The target is a response regulator transcription factor from Streptomyces, and the binder is a nanobody (VHH) of 120 residues. The site is a mostly helical surface of the target with loops at its edges. All structures and binding outcomes described here are computed predictions, and none comes from an experiment.

Target sequence: MRAGGSKTEQRDSLDGASPPGLKMLTEREREVLLLLADGPDNRTLARDLGIAERTVRAHLASINHKLGVQSRLQAGLLAVRHRMELSPE

Starting nanobody: QVQLVESGGGLVQPGGSLRLSCAASGFTLRDALVSWVRQAPGEGFEWVSSIYEDVVLPDGDSAKGRFTTSRDDAKNTLYLQMSNLQPEDTGVYYCATYRQLPGGGGSSSWGQGTQVTVSS

The predicted pose of the binder on its target:
Amino acid sequence: MRAGGSKTEQRDSLDGASPPGLKMLTEREREVLLLLADGPDNRTLARDLGIAERTVRAHLASINHKLGVQSRLQAGLLAVRHRMELSPE
Amino acid sequence: QVQLVESGGGLVQPGGSLRLSCAASGFTLRDALVSWVRQAPGEGFEWVSSIYEDVVLPDGDSAKGRFTTSRDDAKNTLYLQMSNLQPEDTGVYYCATYRQLPGGGGSSSWGQGTQVTVSS
């Protein structure tokens, strides 16, 4: 078993395990995150979700904060990796 | 440098109300995502609400209509108005921000929290 090792665990959740923040997402944030897997721009997201672009930007900021990721690209990669966990039943 | 200072916590009886404040310095609240996050004893973090570009994103109990989040841009202060408080609302309430950095990525900063205790 490899020792965890790092004292700095506060912001990086790209180590392959499900980030704890996935269960902290609202239903709407999960919906947005799933759509990010397809690589849409904010205008496409806003249209598909029926909301204003500023609301899309708010959701993306919240998702990044909860997941501990630094960019929408990183959030999208998590969405692809954890698609089954995020999908509705 | 970024600082967030929460205040307004205290001891209240069930059914009571509190108004929490989060005074920010070193950045403009309007330009960042700012959130209320709470932690009950022995539990993980639970997001209460966020505000970004005048959009309030409710979470948990804010979505149930008991808590109202607002921002006063002139005072650079975030507020959480809590009503009908129950013992399960007991915990430390943090103000947290997520800011986009030059050169990409983001930065998260947290205050030290304010204790809210709801007990009969």

Residues are numbered sequentially along each chain, not by an antibody scheme. The site centres on the target's helix from R54 to K66, flanked by M24, T26 and E29 and by the loop of V69, Q70 and S71. In the starting model, the binder's L33 in CDR1 rests against target A61, S62 and H65, and its framework W47 covers target M24, H65 and K66. CDR2 follows the helix, where binder E53 forms a salt bridge with target R57, while CDR3 meets the helix end and the loop. This design is the first running best.

What does Y52I in CDR2 do to the design? It ranks lower than the start. The binder's tyrosine lies across target R57, A58 and A61, whereas the isoleucine mutant cannot be placed reliably. A shorter side chain that branches next to the backbone may fit this shallow patch poorly.

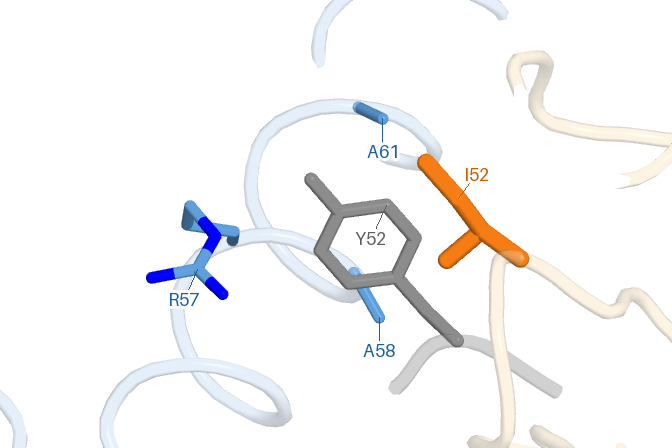
Binder edit Y52I beside target R57, A58 and A61, with the old side chain gray, the new one orange and target residues blue. Here and below, any dashes link polar atoms that lie close in one sampled model; a bond that most other predictions lack is treated as absent in the text.

How does D59Y, also in CDR2, fare? It comes out behind in the prediction. Binder D59 touches target T26 and forms a salt bridge with K66, although it also sits near the like charge of E29. Tyrosine removes attraction and repulsion together. The salt bridge may matter more, but the mutant's position is too uncertain to confirm that.

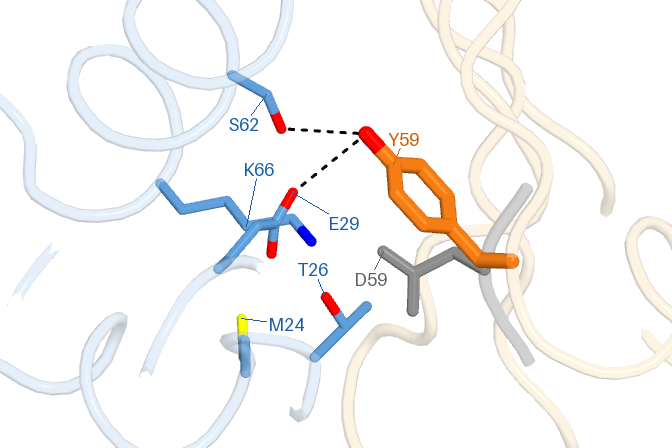
D59Y with target M24, T26, E29, S62 and K66.

What follows from the CDR2 pair S50T/V55I? This mutant is far inferior by the score. Binder S50 only grazes target S62, while V55 nestles against target R54, T55 and A58. Each edit adds just one carbon, yet no dependable binding arrangement emerges. Crowding against the helix is plausible, though neither edit can be singled out.

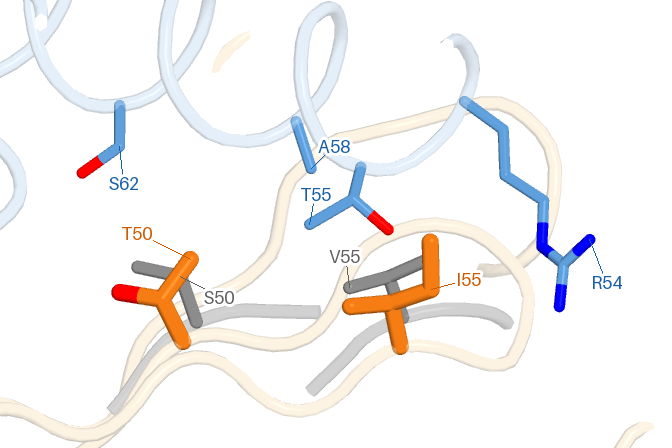
S50T/V55I with target R54, T55, A58 and S62.

Where does Y52R place the design? It ranks far lower. The ring that covers target R57, A58 and A61 gives way to a positively charged group, and the model finds no convincing fit. Arginine probably suits neither the nonpolar alanines nor the target's own arginine beside them.

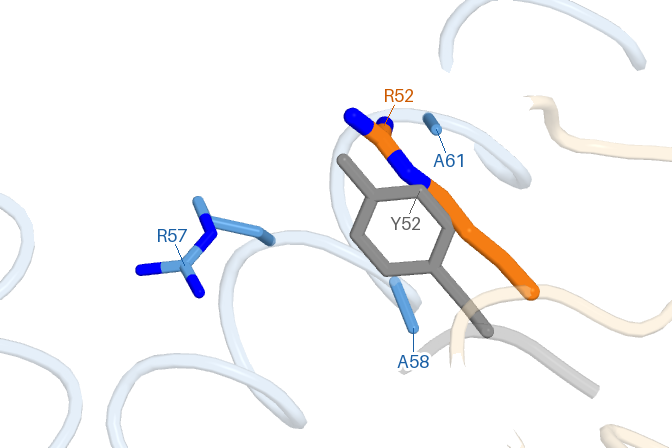
Y52R next to target R57, A58 and A61.

And V55L/G106Q, which spans CDR2 and CDR3? The prediction puts it behind the running best. Leucine reshapes the side chain facing target R54, T55 and A58, and glutamine replaces a flexible glycine that brushes target Q70. The new contacts cannot be read with confidence, and either edit could be responsible.

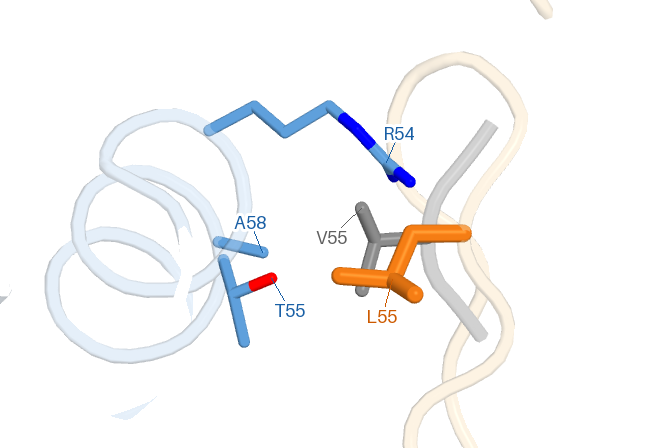
V55L facing target R54, T55 and A58.

How does Y52W compare? It is inferior by the score. Tryptophan keeps the aromatic character that tyrosine offers to target R57, A58 and A61, but the mutant has no well-defined placement. Being aromatic is apparently not enough, and the rigid double ring may be too bulky here.

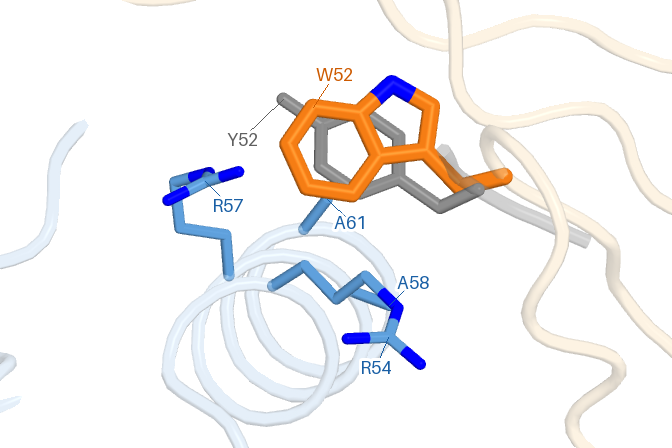
Y52W with target R54, R57, A58 and A61.

What happens with Y98M in CDR3? It ranks about level with the running best and is not kept. Binder Y98 leans on target N64 and H65 and hydrogen-bonds to the backbone of V69. Methionine retains only the H65 contact, which suggests that covering this histidine is the more important part of the job.

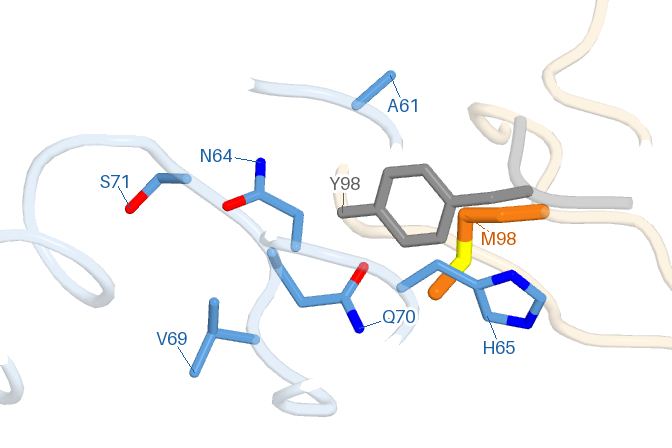
Y98M among target A61, N64, H65, V69, Q70 and S71.

What is the effect of S50G in CDR2? The mutant ranks lower. Binder S50 has only a glancing contact with target S62, so contacts explain little, and the glycine version is not placed reliably. Removing the side chain may loosen the base of CDR2.

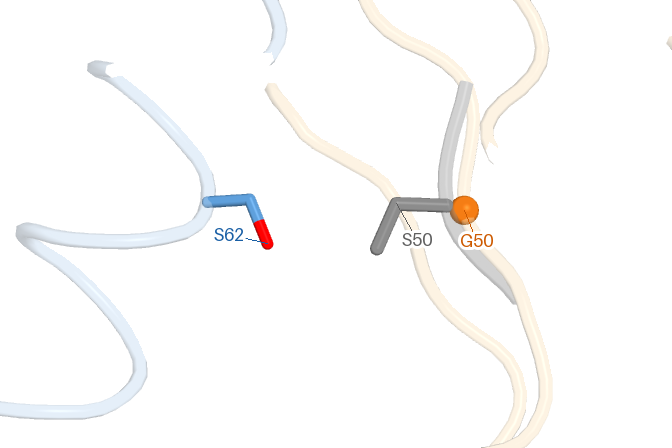
S50G near target S62.

How does G106A in CDR3 fare? It comes out ahead in the prediction and becomes the running best. Where glycine merely brushes target Q70, the alanine's backbone forms a hydrogen bond to it. The added methyl group may act indirectly, restricting the loop to shapes that present its backbone to the glutamine.

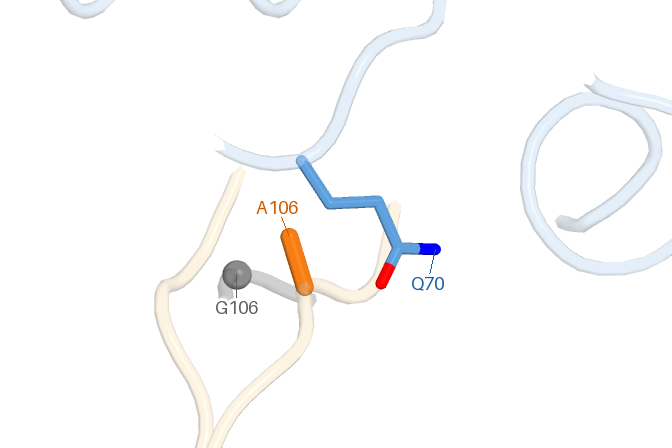
G106A near target Q70.

What does Y52R do with A106 in place? It falls far behind the new running best. Once more the tyrosine over target R57, A58 and A61 is lost, and no trustworthy arrangement results. The CDR3 edit does not seem to offset a positive charge beside the target's arginine.

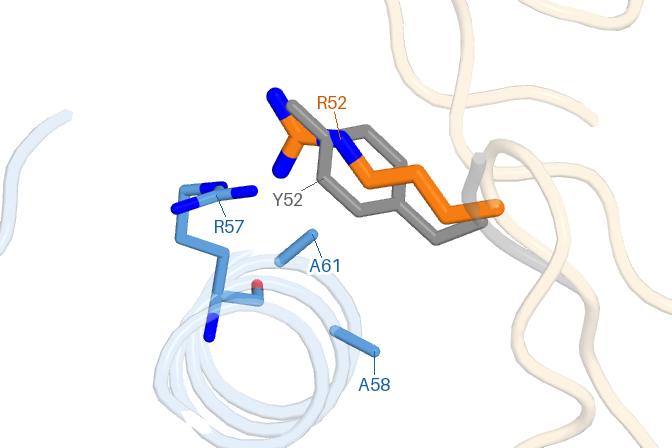
Y52R laid onto the earlier design's pose, with target R57, A58 and A61.

Where does L57N in CDR2 land? It ranks lower. Binder L57 sits against target A58 and H59, while the polar asparagine holds no lasting contact. Binder P58 now reaches target H59, and binder Q100 hydrogen-bonds to the backbone of target Q70, but these gains apparently do not replace the leucine's nonpolar surface.

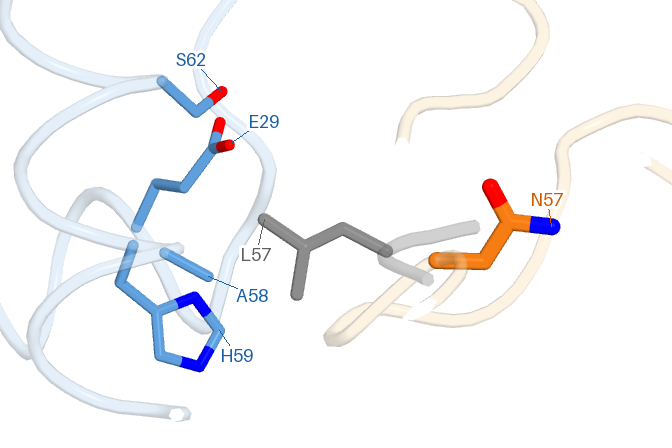
L57N with target E29, A58, H59 and S62.

What about Y52V? By the score it is far inferior. Valine keeps the contact with target A58 but gives up those that tyrosine makes with R57 and A61. Like isoleucine, it branches next to the backbone, which may leave it little freedom to adapt to the helix.

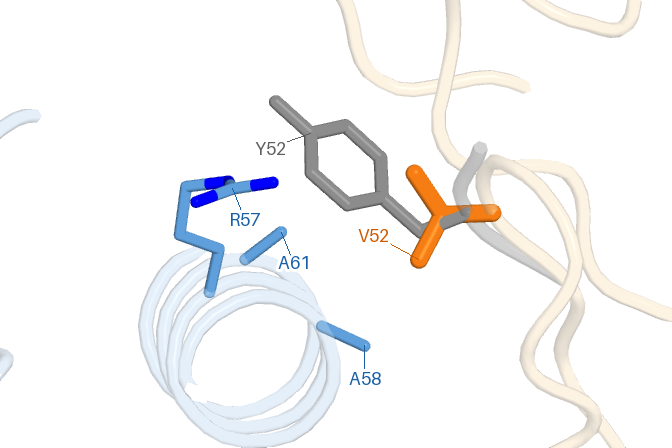
Y52V beside target R57, A58 and A61.

How does the design respond to L57A? It comes out far behind, and its position on the target is uncertain. Alanine is nonpolar, but its methyl group probably cannot span the gap to target A58 and H59 that leucine fills. Reach seems to count here along with chemistry.

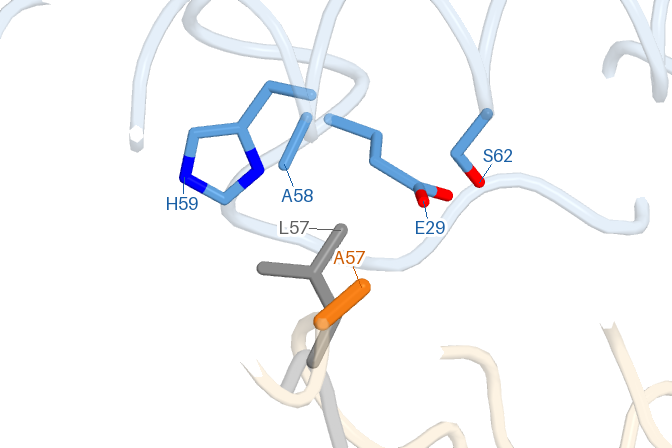
L57A with target E29, A58, H59 and S62.

What does V55W bring? This mutant ranks far lower. The compact valine against target R54, T55 and A58 becomes the largest side chain of all, and the model cannot settle on a fit. Because the edit is made alone, it points to position 55 itself, where room is probably limited.

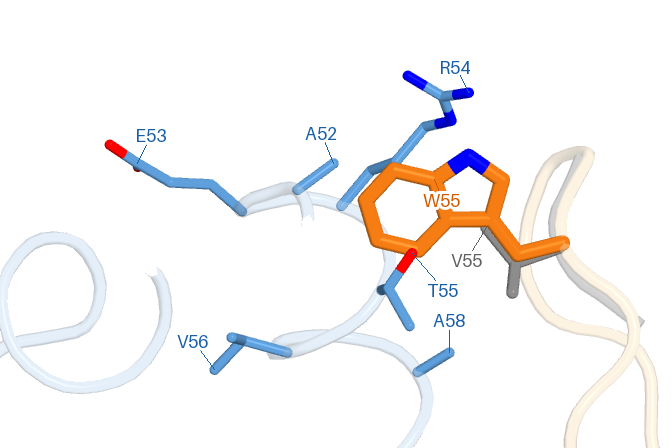
V55W laid onto the earlier design's pose, with target residues including R54, T55 and A58.

And L57T? It is far inferior by the score. Threonine only skims target A58 and H59, where leucine makes full contact, and a new hydrogen bond from binder Q100 to the backbone of target Q70 does not compensate. Taken with asparagine and alanine, this suggests that position 57 needs both length and nonpolar bulk.

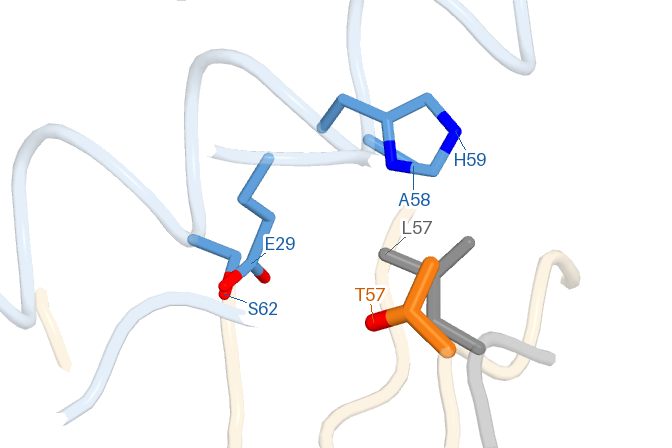
L57T with target E29, A58, H59 and S62.

Where does Y52M place the design? It ranks higher and is carried forward with G106A. Methionine touches target A58 but gives up tyrosine's contacts with R57 and A61. Meanwhile binder Y98 picks up target A61, and binder L33 loses target H65. Valine also touches only A58, so that contact does not explain the gain. Perhaps a flexible, unbranched and uncharged chain lets its neighbours settle against the helix.

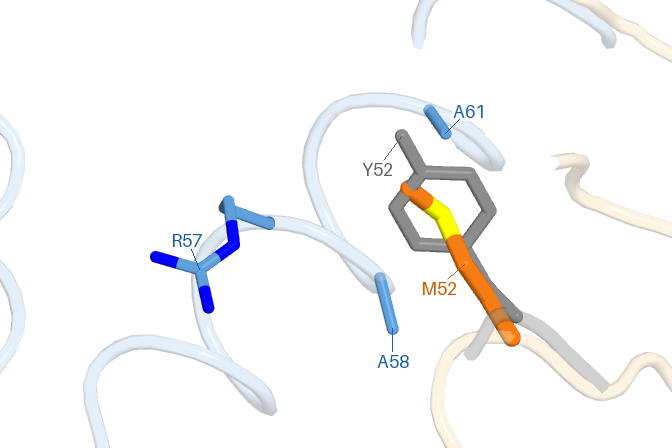
Y52M beside target R57, A58 and A61.

What comes of P58V/Y98D, in CDR2 and CDR3? The pair finishes far behind in the prediction, with no reliable placement. Binder P58 hardly meets target T26, though its ring may shape the loop. Binder Y98 covers target A61, N64 and H65 and hydrogen-bonds to the V69 backbone, a role that a short, charged aspartate is unlikely to fill. The effects of the two edits cannot be separated.

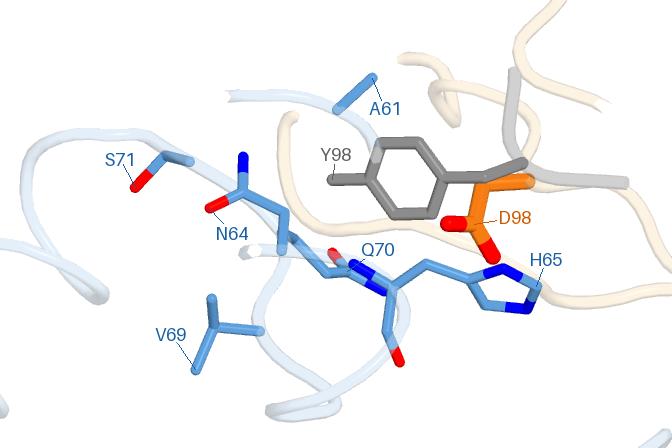
Y98D laid onto the earlier design's pose, with target residues including A61, N64, H65 and V69.

How does V34A/A96T, in CDR1 and CDR3, compare? It is superior by the score, and both edits join the running best. Binder position 34 has no persistent target contact before or after. At 96, an alanine that scarcely reaches target H65 becomes a threonine that rests against it and hydrogen-bonds to it, while binder S108 loses its own bond to that histidine. Threonine's hydroxyl and methyl groups plausibly suit the polar ring, but V34A may also contribute from within the nanobody.

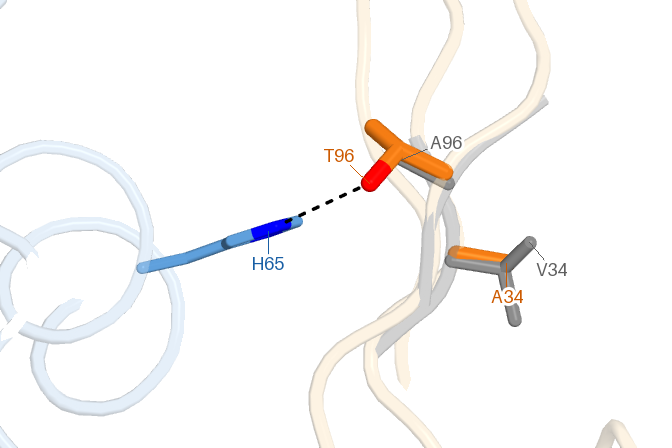
V34A/A96T with target H65.

What happens with A106F? It ranks lower. In the running best, binder A106 lies against target Q70, and phenylalanine both keeps that contact and makes a backbone hydrogen bond to it. The contacts therefore do not account for the drop, though a large ring might be awkward in this loop.

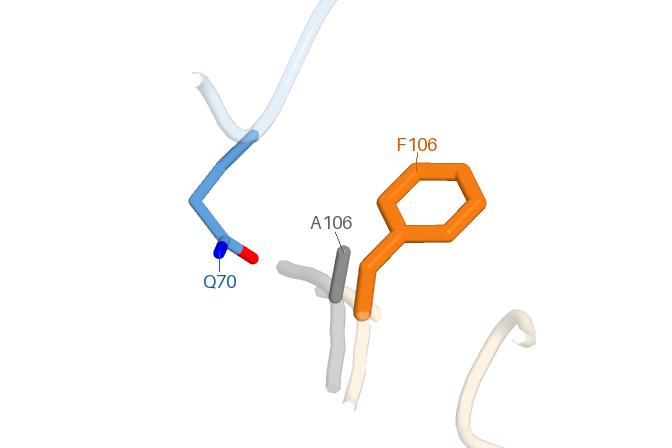
A106F near target Q70.

The overall best design is thus V34A/Y52M/A96T/G106A. It ranks far higher than the start, and its interface is predicted with moderate confidence. In this model, binder M52 reaches target A61 as well as A58.

Final nanobody: QVQLVESGGGLVQPGGSLRLSCAASGFTLRDALASWVRQAPGEGFEWVSSIMEDVVLPDGDSAKGRFTTSRDDAKNTLYLQMSNLQPEDTGVYYCTTYRQLPGGGASSSWGQGTQVTVSS

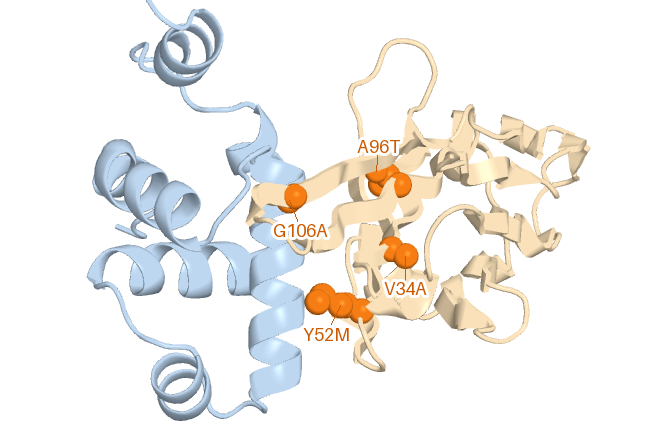
The whole final complex, with the target pale blue, the binder pale orange and the side chains that differ from the start as orange spheres.

Against this target, the predictions favor a CDR2 that lays well-sized nonpolar side chains around target A58: methionine at binder position 52, a compact valine at 55 and leucine at 57. They also favor keeping serine at 50 and aspartate at 59, the latter paired with target K66. Binder L33, W47 and E53 carry further contacts, although no mutant tests them. In CDR3, the preferred pattern is tyrosine or methionine at 98 over target H65, threonine at 96 bonded to the same histidine (tried only alongside V34A), and a small alanine at 106 beside target Q70.

The predictions disfavor arginine, tryptophan and the branched valine and isoleucine at binder position 52, great bulk at 55 or 106, and short or polar side chains at 57. Aspartate at 98 is suspect too, though it appears only in a pair. Shape and fit along the helix seem to matter more to predicted binding than simply adding size or contacts.